Interviewer: What chemical problem does this site pose?

Designer: It mixes acidic and basic side chains with hydrophobic ones, across helices and loops, so a binder must accommodate both charge and shape. The target is a Pseudonocardiales protein of the Asp23 family, or possibly one domain of it. Every structure, and every gain, loss or tie, is a computational estimate rather than a measurement.

Interviewer: The target sequence is: MGAADRDPADGADPTEFAEVVARAVTEHPAVARLDGGPHGVIATHLPGRRVVGVRALERGEPVEVGVVLRWGHSLPRVADELRERVRAVAGHVPVDVTITGVTAPTEETDGSGHPS

The starting antibody Fv, numbered sequentially along each chain, is: VH: DVQLQESGPSLVKPSQTLSLTCSVTGDSGGRLGLSWIRKFPGNRLEYMGYVTLLGRTYYNPSLKSRISITRDTSKNQYYLDLNSVTTEDTATYYCANLHGNYWGQGTLVTVSA VL: DIVLTQSPATLSVTPGNSVSLSCRASQSIGNDLHWYQQKSHESPRLLIKASSMLASGIPSRFSGSGSGTDFTLSINSVETEDFGMYFCQQGSNNLATFGGGTKLEIK

Predicted complex (target, then binder):
């Protein structure tokens, strides 16, 4: 192989930092969805798209995540589990998890009208 | 559960390179960035450096000319290389995840002529 | 570089009494201060995250407080298994650093 199989300098980066963070967060079973907060400020703007619910501006800067959690989970425990996931991606930077809402028990379905 | 295990030589001569491996089992799909920490005689801890899931490395400035942390994701292994060791590098070496809730058992490395 | 200064270096205590351990940062680190315990022949164990959050499986006699530059670990009614080293660690400046440690020993 050459010096780099996936060199960011070649202009074909299939995965952005903020998107890796978003995936790590949404894979947590207690997370219903990412959320940008009341004013939509928790977001990262990328070419041609926006990562809502993750604000990850620069390496070494704090990472902010906004989530709506599923009903029935310990909020402090889930927040810490999310920080663990984000820290593995971002390194030793402050990680701020904002829980913007919790689903109602009837919203715990995998779609409207289906219980989870 | 995640388990971490350090391995490598227990004795290294001055001026040589200390090379250690951290093997990770039970990892559930890449949630583990990895750090190296050492404990000196006299119970002082030093954070040596770490590598993130994206492969970015960060090193203690006191070590930056001598340290290299690398990984092989296919083997789920992480490596520490510390060049040009002296007797002052005698310590117990640990690997741990970045969040600090998983640690290896530690391996004592003695640097002696 | 952020320097963490722990005091006292050694605390002697009779089991059943309570103690407080101090960690002071050379510059503000918000609440990004963590506490570890290390007993003889064991690996470090995370006690407190983010200044005040108790880690999983840690007894409630441990608590943490503080923000900015001054942080405290408190152990209410010390038990015999609590003796050992205690370290603070910060992780807000791209590199984690440890304090020098406080040894908690039986009086």
């Amino acid at each position: 192989m050459g010096a780099a199989d996936r060199d960011p300098a070649d202009g074909a980066d299939p995965t952005e930092f903020a998107e890796v963070v978003a995936r790590a967060v949404t894979e947590h079973p207690a997370v219903a969805r990412l959320d940008g907060g009341p004013h939509g400020v928790i977001a990262t703007h990328l070419p041609g798209r926006r990562v809502v619910g993750v604000r990850a501006l620069e390496r070494g800067e704090p990472v902010e995540v906004g989530v709506v959690l599923r009903w029935g989970h310990s909020l402090p425990r889930v927040a810490d589990e999310l920080r663990e996931r984000v820290r593995a991606v971002a390194g030793h930077v402050p990680v701020d998890v904002t829980i913007t809402g919790v689903t109602a028990p009837t919203e715990e379905t995998d779609g409207s009208g289906h219980p989870s | 559960d995640v388990q971490l295990q350090e391995s490598g030589p227990s004795l290294v001569k001055p001026s040589q390179t200390l090379s250690l491996t951290c093997s990770v089992t039970g990892d559930s799909g890449g949630r583990l960035g990895l750090s190296w920490i050492r404990k000196f005689p006299g119970n002082r801890l030093e954070y040596m450096g770490y590598v993130t899931l994206l492969g970015r490395t960060y090193y203690n400035p006191s070590l930056k000319s001598r340290i290299s942390i690398t990984r092989d994701t296919s083997k789920n292994q992480y490596y520490l290389d510390l060049n040009s060791v002296t007797t002052e590098d005698t310590a117990t070496y640990y690997c741990a995840n970045l969040h600090g809730n998983y640690w290896g058992q530690g391996t004592l490395v003695t640097v002696s002529a | 570089d952020i320097v963490l200064t722990q005091s006292p270096a050694t605390l002697s205590v009779t089991p059943g009494n309570s103690v407080s351990l101090s960690c002071r940062a050379s510059q503000s680190i918000g609440n990004d201060l963590h506490w570890y315990q290390q007993k003889s022949h064991e690996s470090p164990r995370l006690l407190i995250k983010a200044s005040s959050m108790l880690a999983s499986g840690i007894p409630s006699r441990f608590s943490g407080s503080g923000s900015g530059t001054d942080f405290t670990l408190s152990i209410n009614s010390v038990e015999t298994e609590d003796f050992g080293m205690y370290f603070c660690q910060q992780g807000s400046n791209n590199l984690a650093t440890f304090g020098g440690g406080t040894k908690l020993e039986i009086k």

Does the first candidate, heavy R31Y/L32E/R56P, bring stronger binding?

Designer: No, predicted binding weakens sharply. Originally, heavy Arg31 in CDR-H1 meets target Arg85, heavy Leu32 grazes target Ala88, and heavy Arg56 in CDR-H2 meets target Arg59. Removing like-charge pairs sounds attractive, but this candidate has no reliable docking, and no single swap can be blamed.

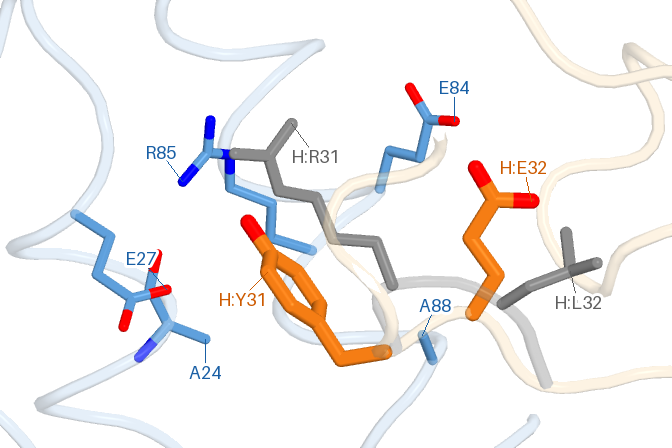
Heavy R31Y/L32E overlaid on the earlier pose near target Glu27, Arg85 and Ala88, with old side chains gray, new ones orange and target residues blue. Only one of the repeated predictions is pictured each time, with dashes for its possible hydrogen bonds; the description keeps to bonds found in a majority of the models.

Interviewer: How does light S92R alter recognition?

Designer: Predicted recognition improves, and this becomes the working design. The CDR-L3 serine only brushes target His92, while arginine also reaches target Pro94. Such faint contacts don't explain the gain.

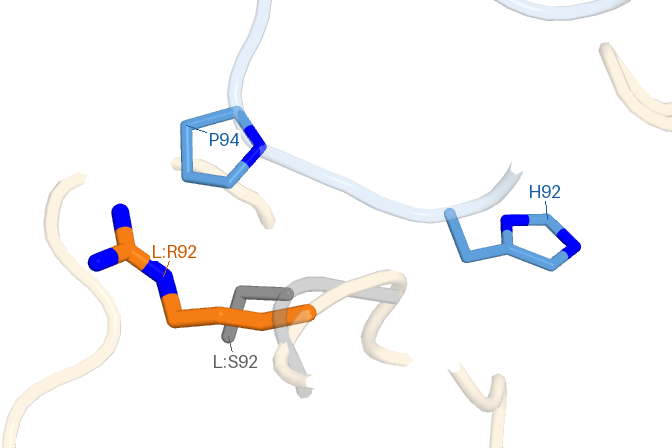
Light S92R beside target His92 and Pro94.

Interviewer: Does heavy G33L with light R92L/L95F hurt or help?

Designer: It hurts badly in the prediction. Heavy Gly33 in CDR-H1 lies by target Ala88, and both CDR-L3 positions skim target His92. With the swaps, the placement becomes uncertain. Crowding is plausible, but their effects can't be separated.

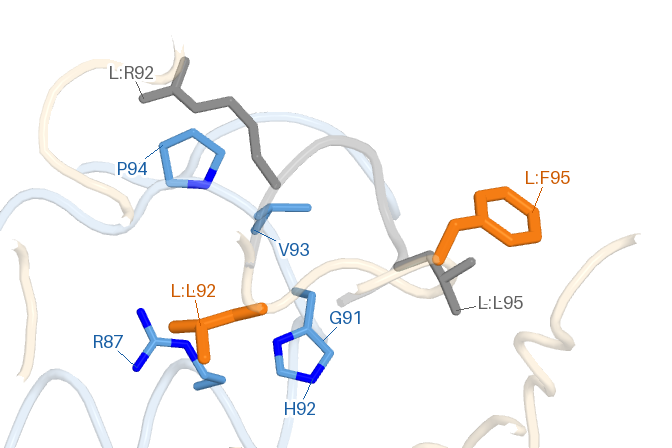
Light R92L/L95F overlaid on the earlier pose near target His92 and Pro94.

Interviewer: Would heavy L53G make the binder worse or better?

Designer: Much worse, as modelled. This CDR-H2 leucine rests against target Ala88 and Val89 and hydrogen-bonds to Ala88, backbone to backbone. Glycine leaves no dependable pose, probably because it removes hydrophobic contact and loosens the loop.

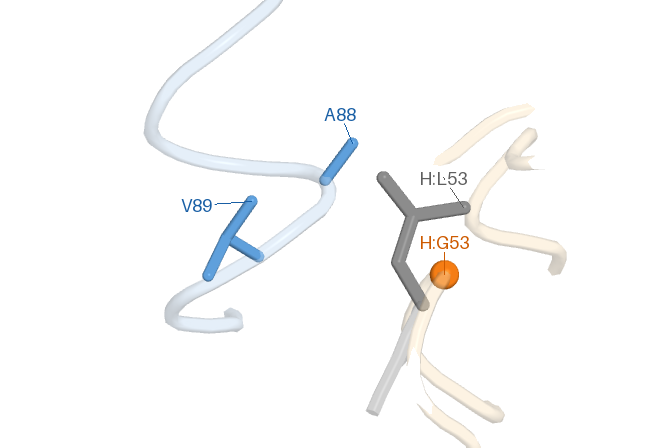
Heavy L53G overlaid on the earlier pose by target Ala88 and Val89.

Interviewer: Will the target be bound less tightly after light N93D?

Designer: Yes, far less tightly, by prediction. The CDR-L3 asparagine only grazes target His92, yet aspartate leaves the docking unresolved. The shapes are similar, so charge is a suspect, though the contacts give no explanation.

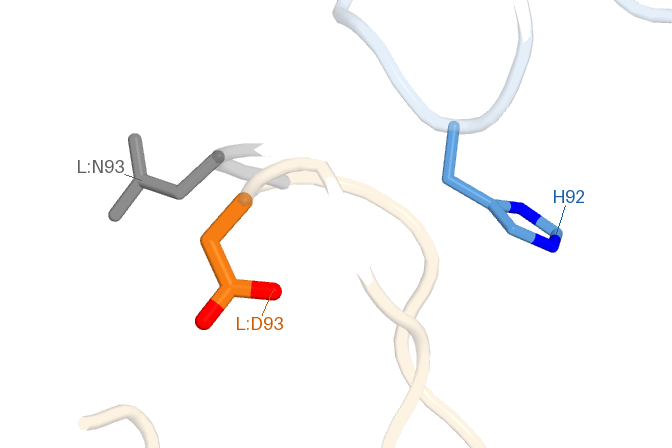
Light N93D near target His92.

Interviewer: With heavy T52D, would binding suffer?

Designer: Yes, computed binding suffers greatly. This CDR-H2 threonine skirts the target from Ala88 to Gly91, and aspartate yields no trustworthy pose. That stretch offers no positive partner, so burying a carboxylate there is probably costly.

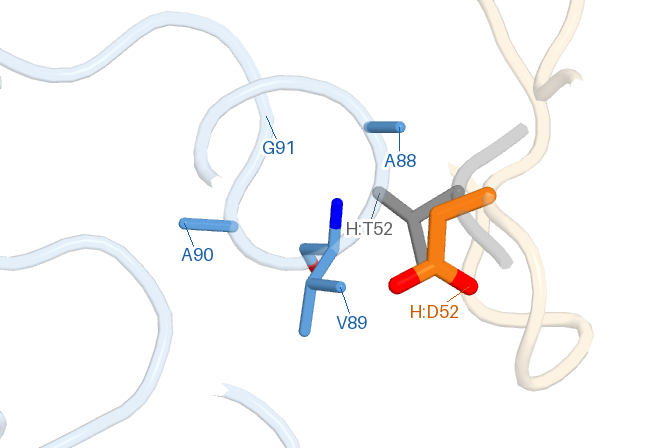
Heavy T52D overlaid on the earlier pose along target Ala88 to Gly91.

Interviewer: Does heavy G33I strengthen binding?

Designer: No, predicted binding falls steeply. Glycine sits just against target Ala88, and isoleucine gives no settled arrangement. Together with the earlier candidate carrying leucine here, this suggests there is little room for a side chain.

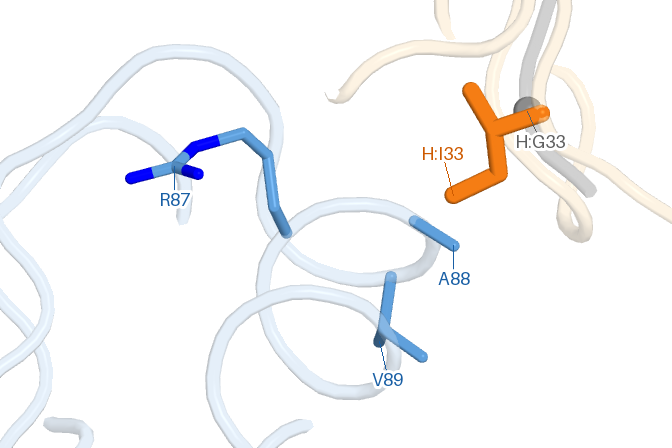
Heavy G33I overlaid on the earlier pose near target Arg87, Ala88 and Val89.

Interviewer: What does heavy H99D do to recognition?

Designer: Modelled recognition improves, so the swap joins light S92R in the working design. The CDR-H3 histidine hydrogen-bonds to target Asp80 and Arg87 and leans on Arg83 and Glu84. Aspartate keeps the Glu84 contact and forms a salt bridge with Arg87. That pairing apparently outweighs the like charge of Glu84 and the lost contacts, including heavy Leu98's with target Arg87.

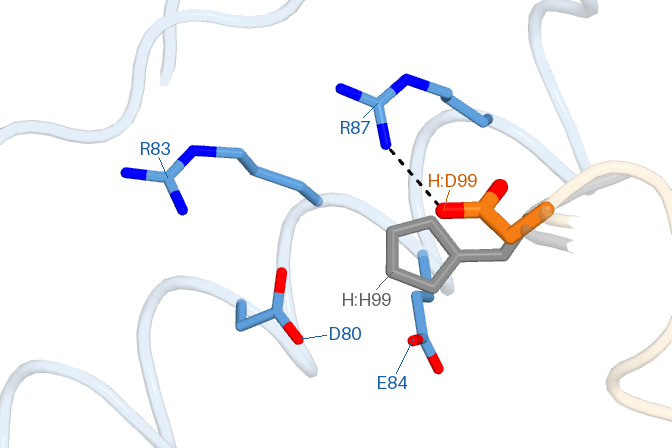
Heavy H99D among target Asp80, Arg83, Glu84 and Arg87.

Interviewer: Is heavy Y50F/L53M/L54P a help or a hindrance?

Designer: A hindrance, in the prediction. All are in CDR-H2. Phenylalanine lacks the hydroxyl of heavy Tyr50 and loses its hydrogen bond to the target His92 backbone. Methionine lets go of target Val89, while proline keeps Val89 but gives up target Phe17 and Val20. The pose shifts, and any of these losses could contribute.

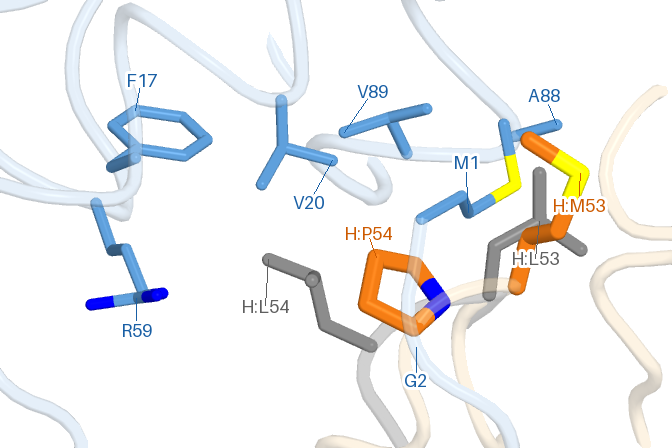
Heavy L53M/L54P near target Phe17, Val20, Ala88 and Val89.

Interviewer: Would heavy D99L with light R92N/N94T be worse or better?

Designer: Far worse, as computed. Leucine cannot keep the salt bridge to target Arg87. In CDR-L3, the swaps replace light Arg92, near target Pro94, and light Asn94, whose backbone bonds to that of target His92. No credible pose emerges, so the blame can't be apportioned.

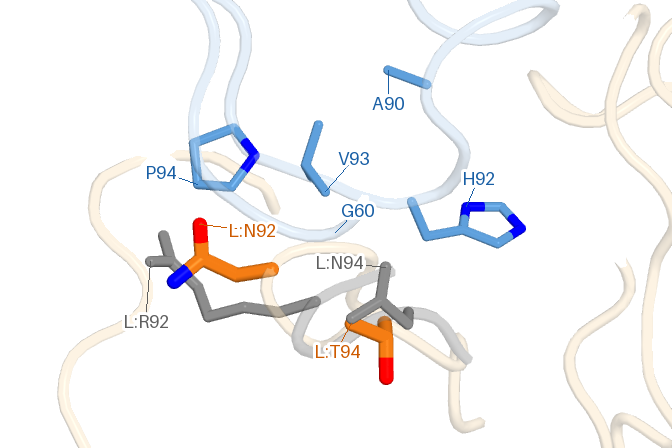
Light R92N/N94T near target His92, Val93 and Pro94.

Interviewer: Is the target held less tightly after heavy D99E?

Designer: Yes, the predicted grip is much weaker. Glutamate keeps the charge but adds a methylene, and the docking becomes unreliable. I infer that the carboxylate needs aspartate's shorter reach to pair with target Arg87 while tolerating Glu84.

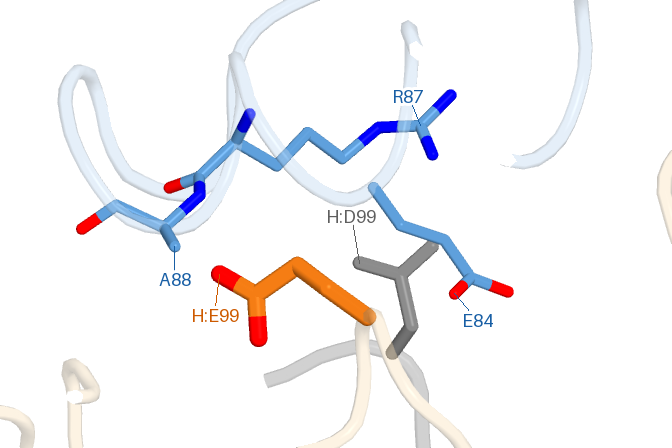
Heavy D99E overlaid on the earlier pose by target Glu84 and Arg87.

Interviewer: Would binding suffer with heavy R31K and light G91S/N93T?

Designer: Yes, predicted binding suffers. Lysine leaves target Arg85 and just grazes Ala88. In CDR-L3, serine presses on target His92, which glycine only brushes, and threonine stays peripheral. The pose moves, separating heavy Leu53 from target Val89 and breaking heavy Asn101's hydrogen bond to target Glu84, which may explain the decline.

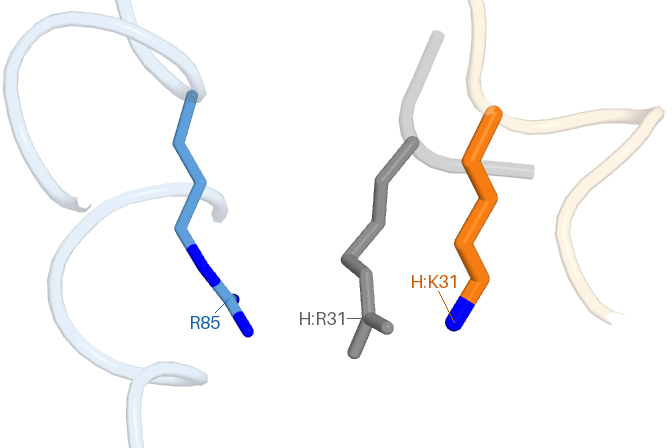
Heavy R31K near target Arg85.

Interviewer: Does heavy Y58F give stronger binding?

Designer: No, predicted binding roughly matches the working design, which keeps its tyrosine. Neither ring makes steady target contact from this CDR-H2 position, so the hydroxyl seems to matter little.

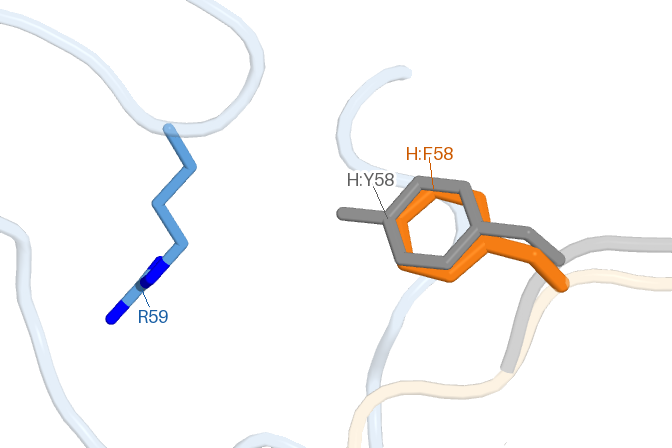
Heavy Y58F near target Arg59.

Interviewer: How does heavy G55L/R56Y with light G91S affect recognition?

Designer: Predicted recognition improves, and all these swaps enter the working design. In CDR-H2, tyrosine lies against target Arg59, replacing a like-charge pairing, and leucine brushes target Asp7 where glycine had no steady contact. Light Ser91 presses on target His92 as light Ala96 withdraws, and heavy Thr52 gains a hydrogen bond to the target Val89 backbone. Relieved repulsion is a plausible reason, but no swap is isolated, and light G91S also appears in a candidate that fares worse.

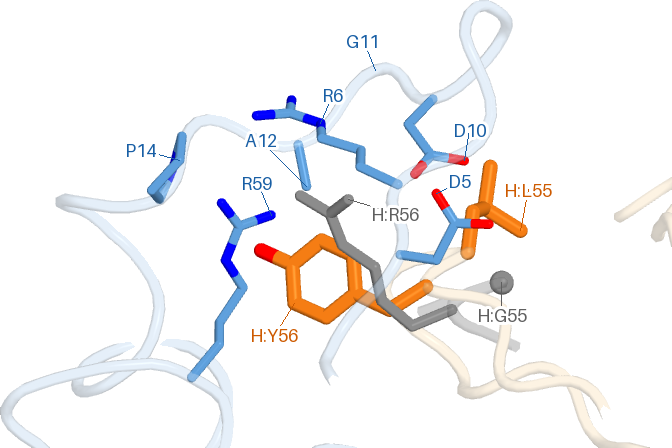
Heavy G55L/R56Y near target Asp5, Arg6 and Arg59.

Interviewer: Does heavy D99L alone hurt or help?

Designer: It hurts severely in the model. Leucine still touches target Glu84 but cannot pair with Arg87. The pose shifts and light Asp32 takes up that arginine, while heavy Thr52 and Asn101 lose their hydrogen bonds. A salt bridge from elsewhere seems a poor substitute.

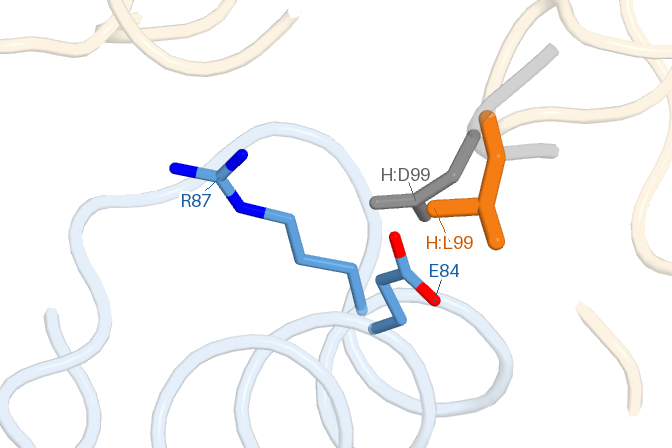
Heavy D99L beside target Glu84 and Arg87.

Interviewer: Would heavy L53F/Y56H/D99H make things worse or better?

Designer: Much worse, by prediction. Phenylalanine keeps the backbone bond to target Ala88 but loses leucine's snug fit against Ala88 and Val89. Heavy His56 still meets target Arg59, and heavy His99 trades the salt bridge for hydrogen bonds to target Asp80 and Arg87. In the shifted pose, heavy Tyr50 and Thr52 lose their bonds to the target backbone. Undoing H99D probably contributes, but needn't be the whole cause.

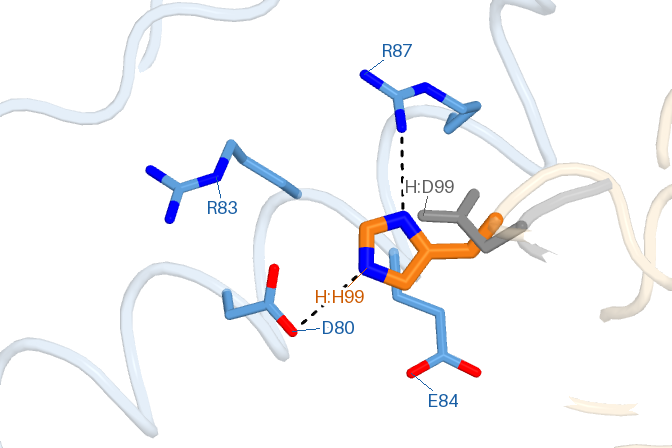
Heavy D99H among target Asp80, Arg83, Glu84 and Arg87.

Interviewer: Will light N94L loosen the hold on the target?

Designer: No, the predicted hold is about equally tight, and asparagine stays. The hydrogen bond to target His92 uses the backbone, so leucine preserves it. Added contact with target Gly60 and Val93 brings no clear benefit.

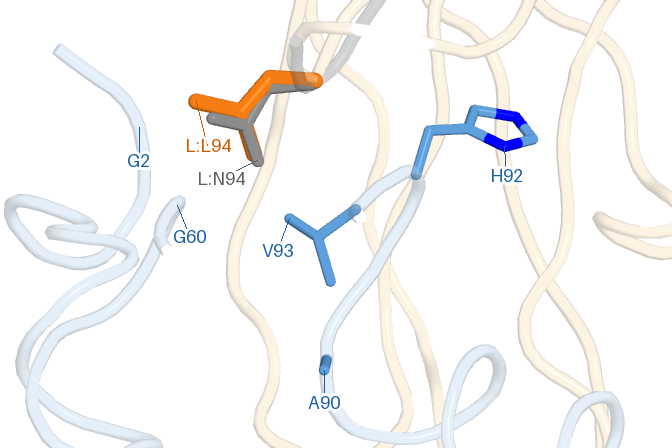
Light N94L near target Gly60, His92 and Val93.

Interviewer: If heavy T57D were made, would binding suffer?

Designer: Yes, modelled binding suffers. This CDR-H2 threonine only skims target Asp7, whereas aspartate gains a salt bridge and a backbone hydrogen bond with target Arg59. Those gains don't explain the decline, though the accompanying pose shift or the nearby acidic Asp7 might.

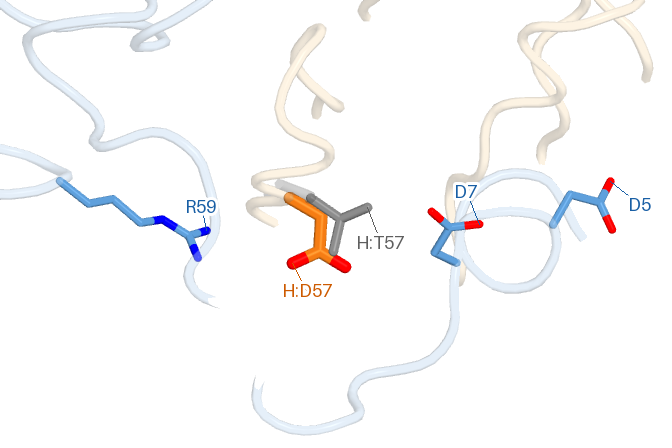
Heavy T57D near target Asp5, Asp7 and Arg59.

Interviewer: Which design comes out best overall?

Designer: The one carrying heavy G55L/R56Y/H99D and light G91S/S92R. It is predicted to bind far better than the start, with a confidently modelled interface.

Its sequence is: VH: DVQLQESGPSLVKPSQTLSLTCSVTGDSGGRLGLSWIRKFPGNRLEYMGYVTLLLYTYYNPSLKSRISITRDTSKNQYYLDLNSVTTEDTATYYCANLDGNYWGQGTLVTVSA VL: DIVLTQSPATLSVTPGNSVSLSCRASQSIGNDLHWYQQKSHESPRLLIKASSMLASGIPSRFSGSGSGTDFTLSINSVETEDFGMYFCQQSRNNLATFGGGTKLEIK

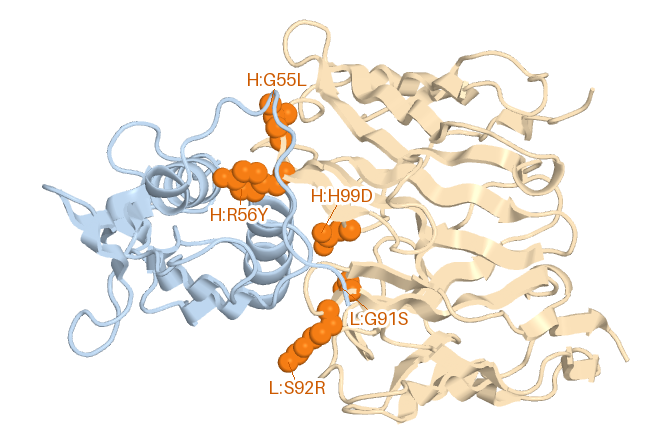
The final complex, with the target pale blue, the binder pale orange and side chains that differ from the start as orange spheres.

Interviewer: So what does this target want from a binder?

Designer: The predictions favor a short acidic side chain at heavy 99, facing target Arg87, with heavy Asn101 and light framework Lys49 attending to target Glu84 and Asp80. They favor leucines at heavy 53 and 54 over the hydrophobic patch of target Phe17, Val20, Ala88 and Val89.

Around target His92, the best model uses heavy Tyr47 and Tyr50, light Ser91 and the backbone of light 94. Heavy Thr52 bonds to the target Val89 backbone. Arginine is favored over serine at light 92 for unclear reasons, and tyrosine at heavy 56 appears to suit target Arg59, though that evidence comes from combined swaps.

The predictions argue against bulk at heavy 33, glycine at heavy 53, glutamate or leucine at heavy 99, and aspartate at heavy 52, heavy 57 or light 93. Even a new salt bridge is no assurance of better predicted binding when the pose moves with it.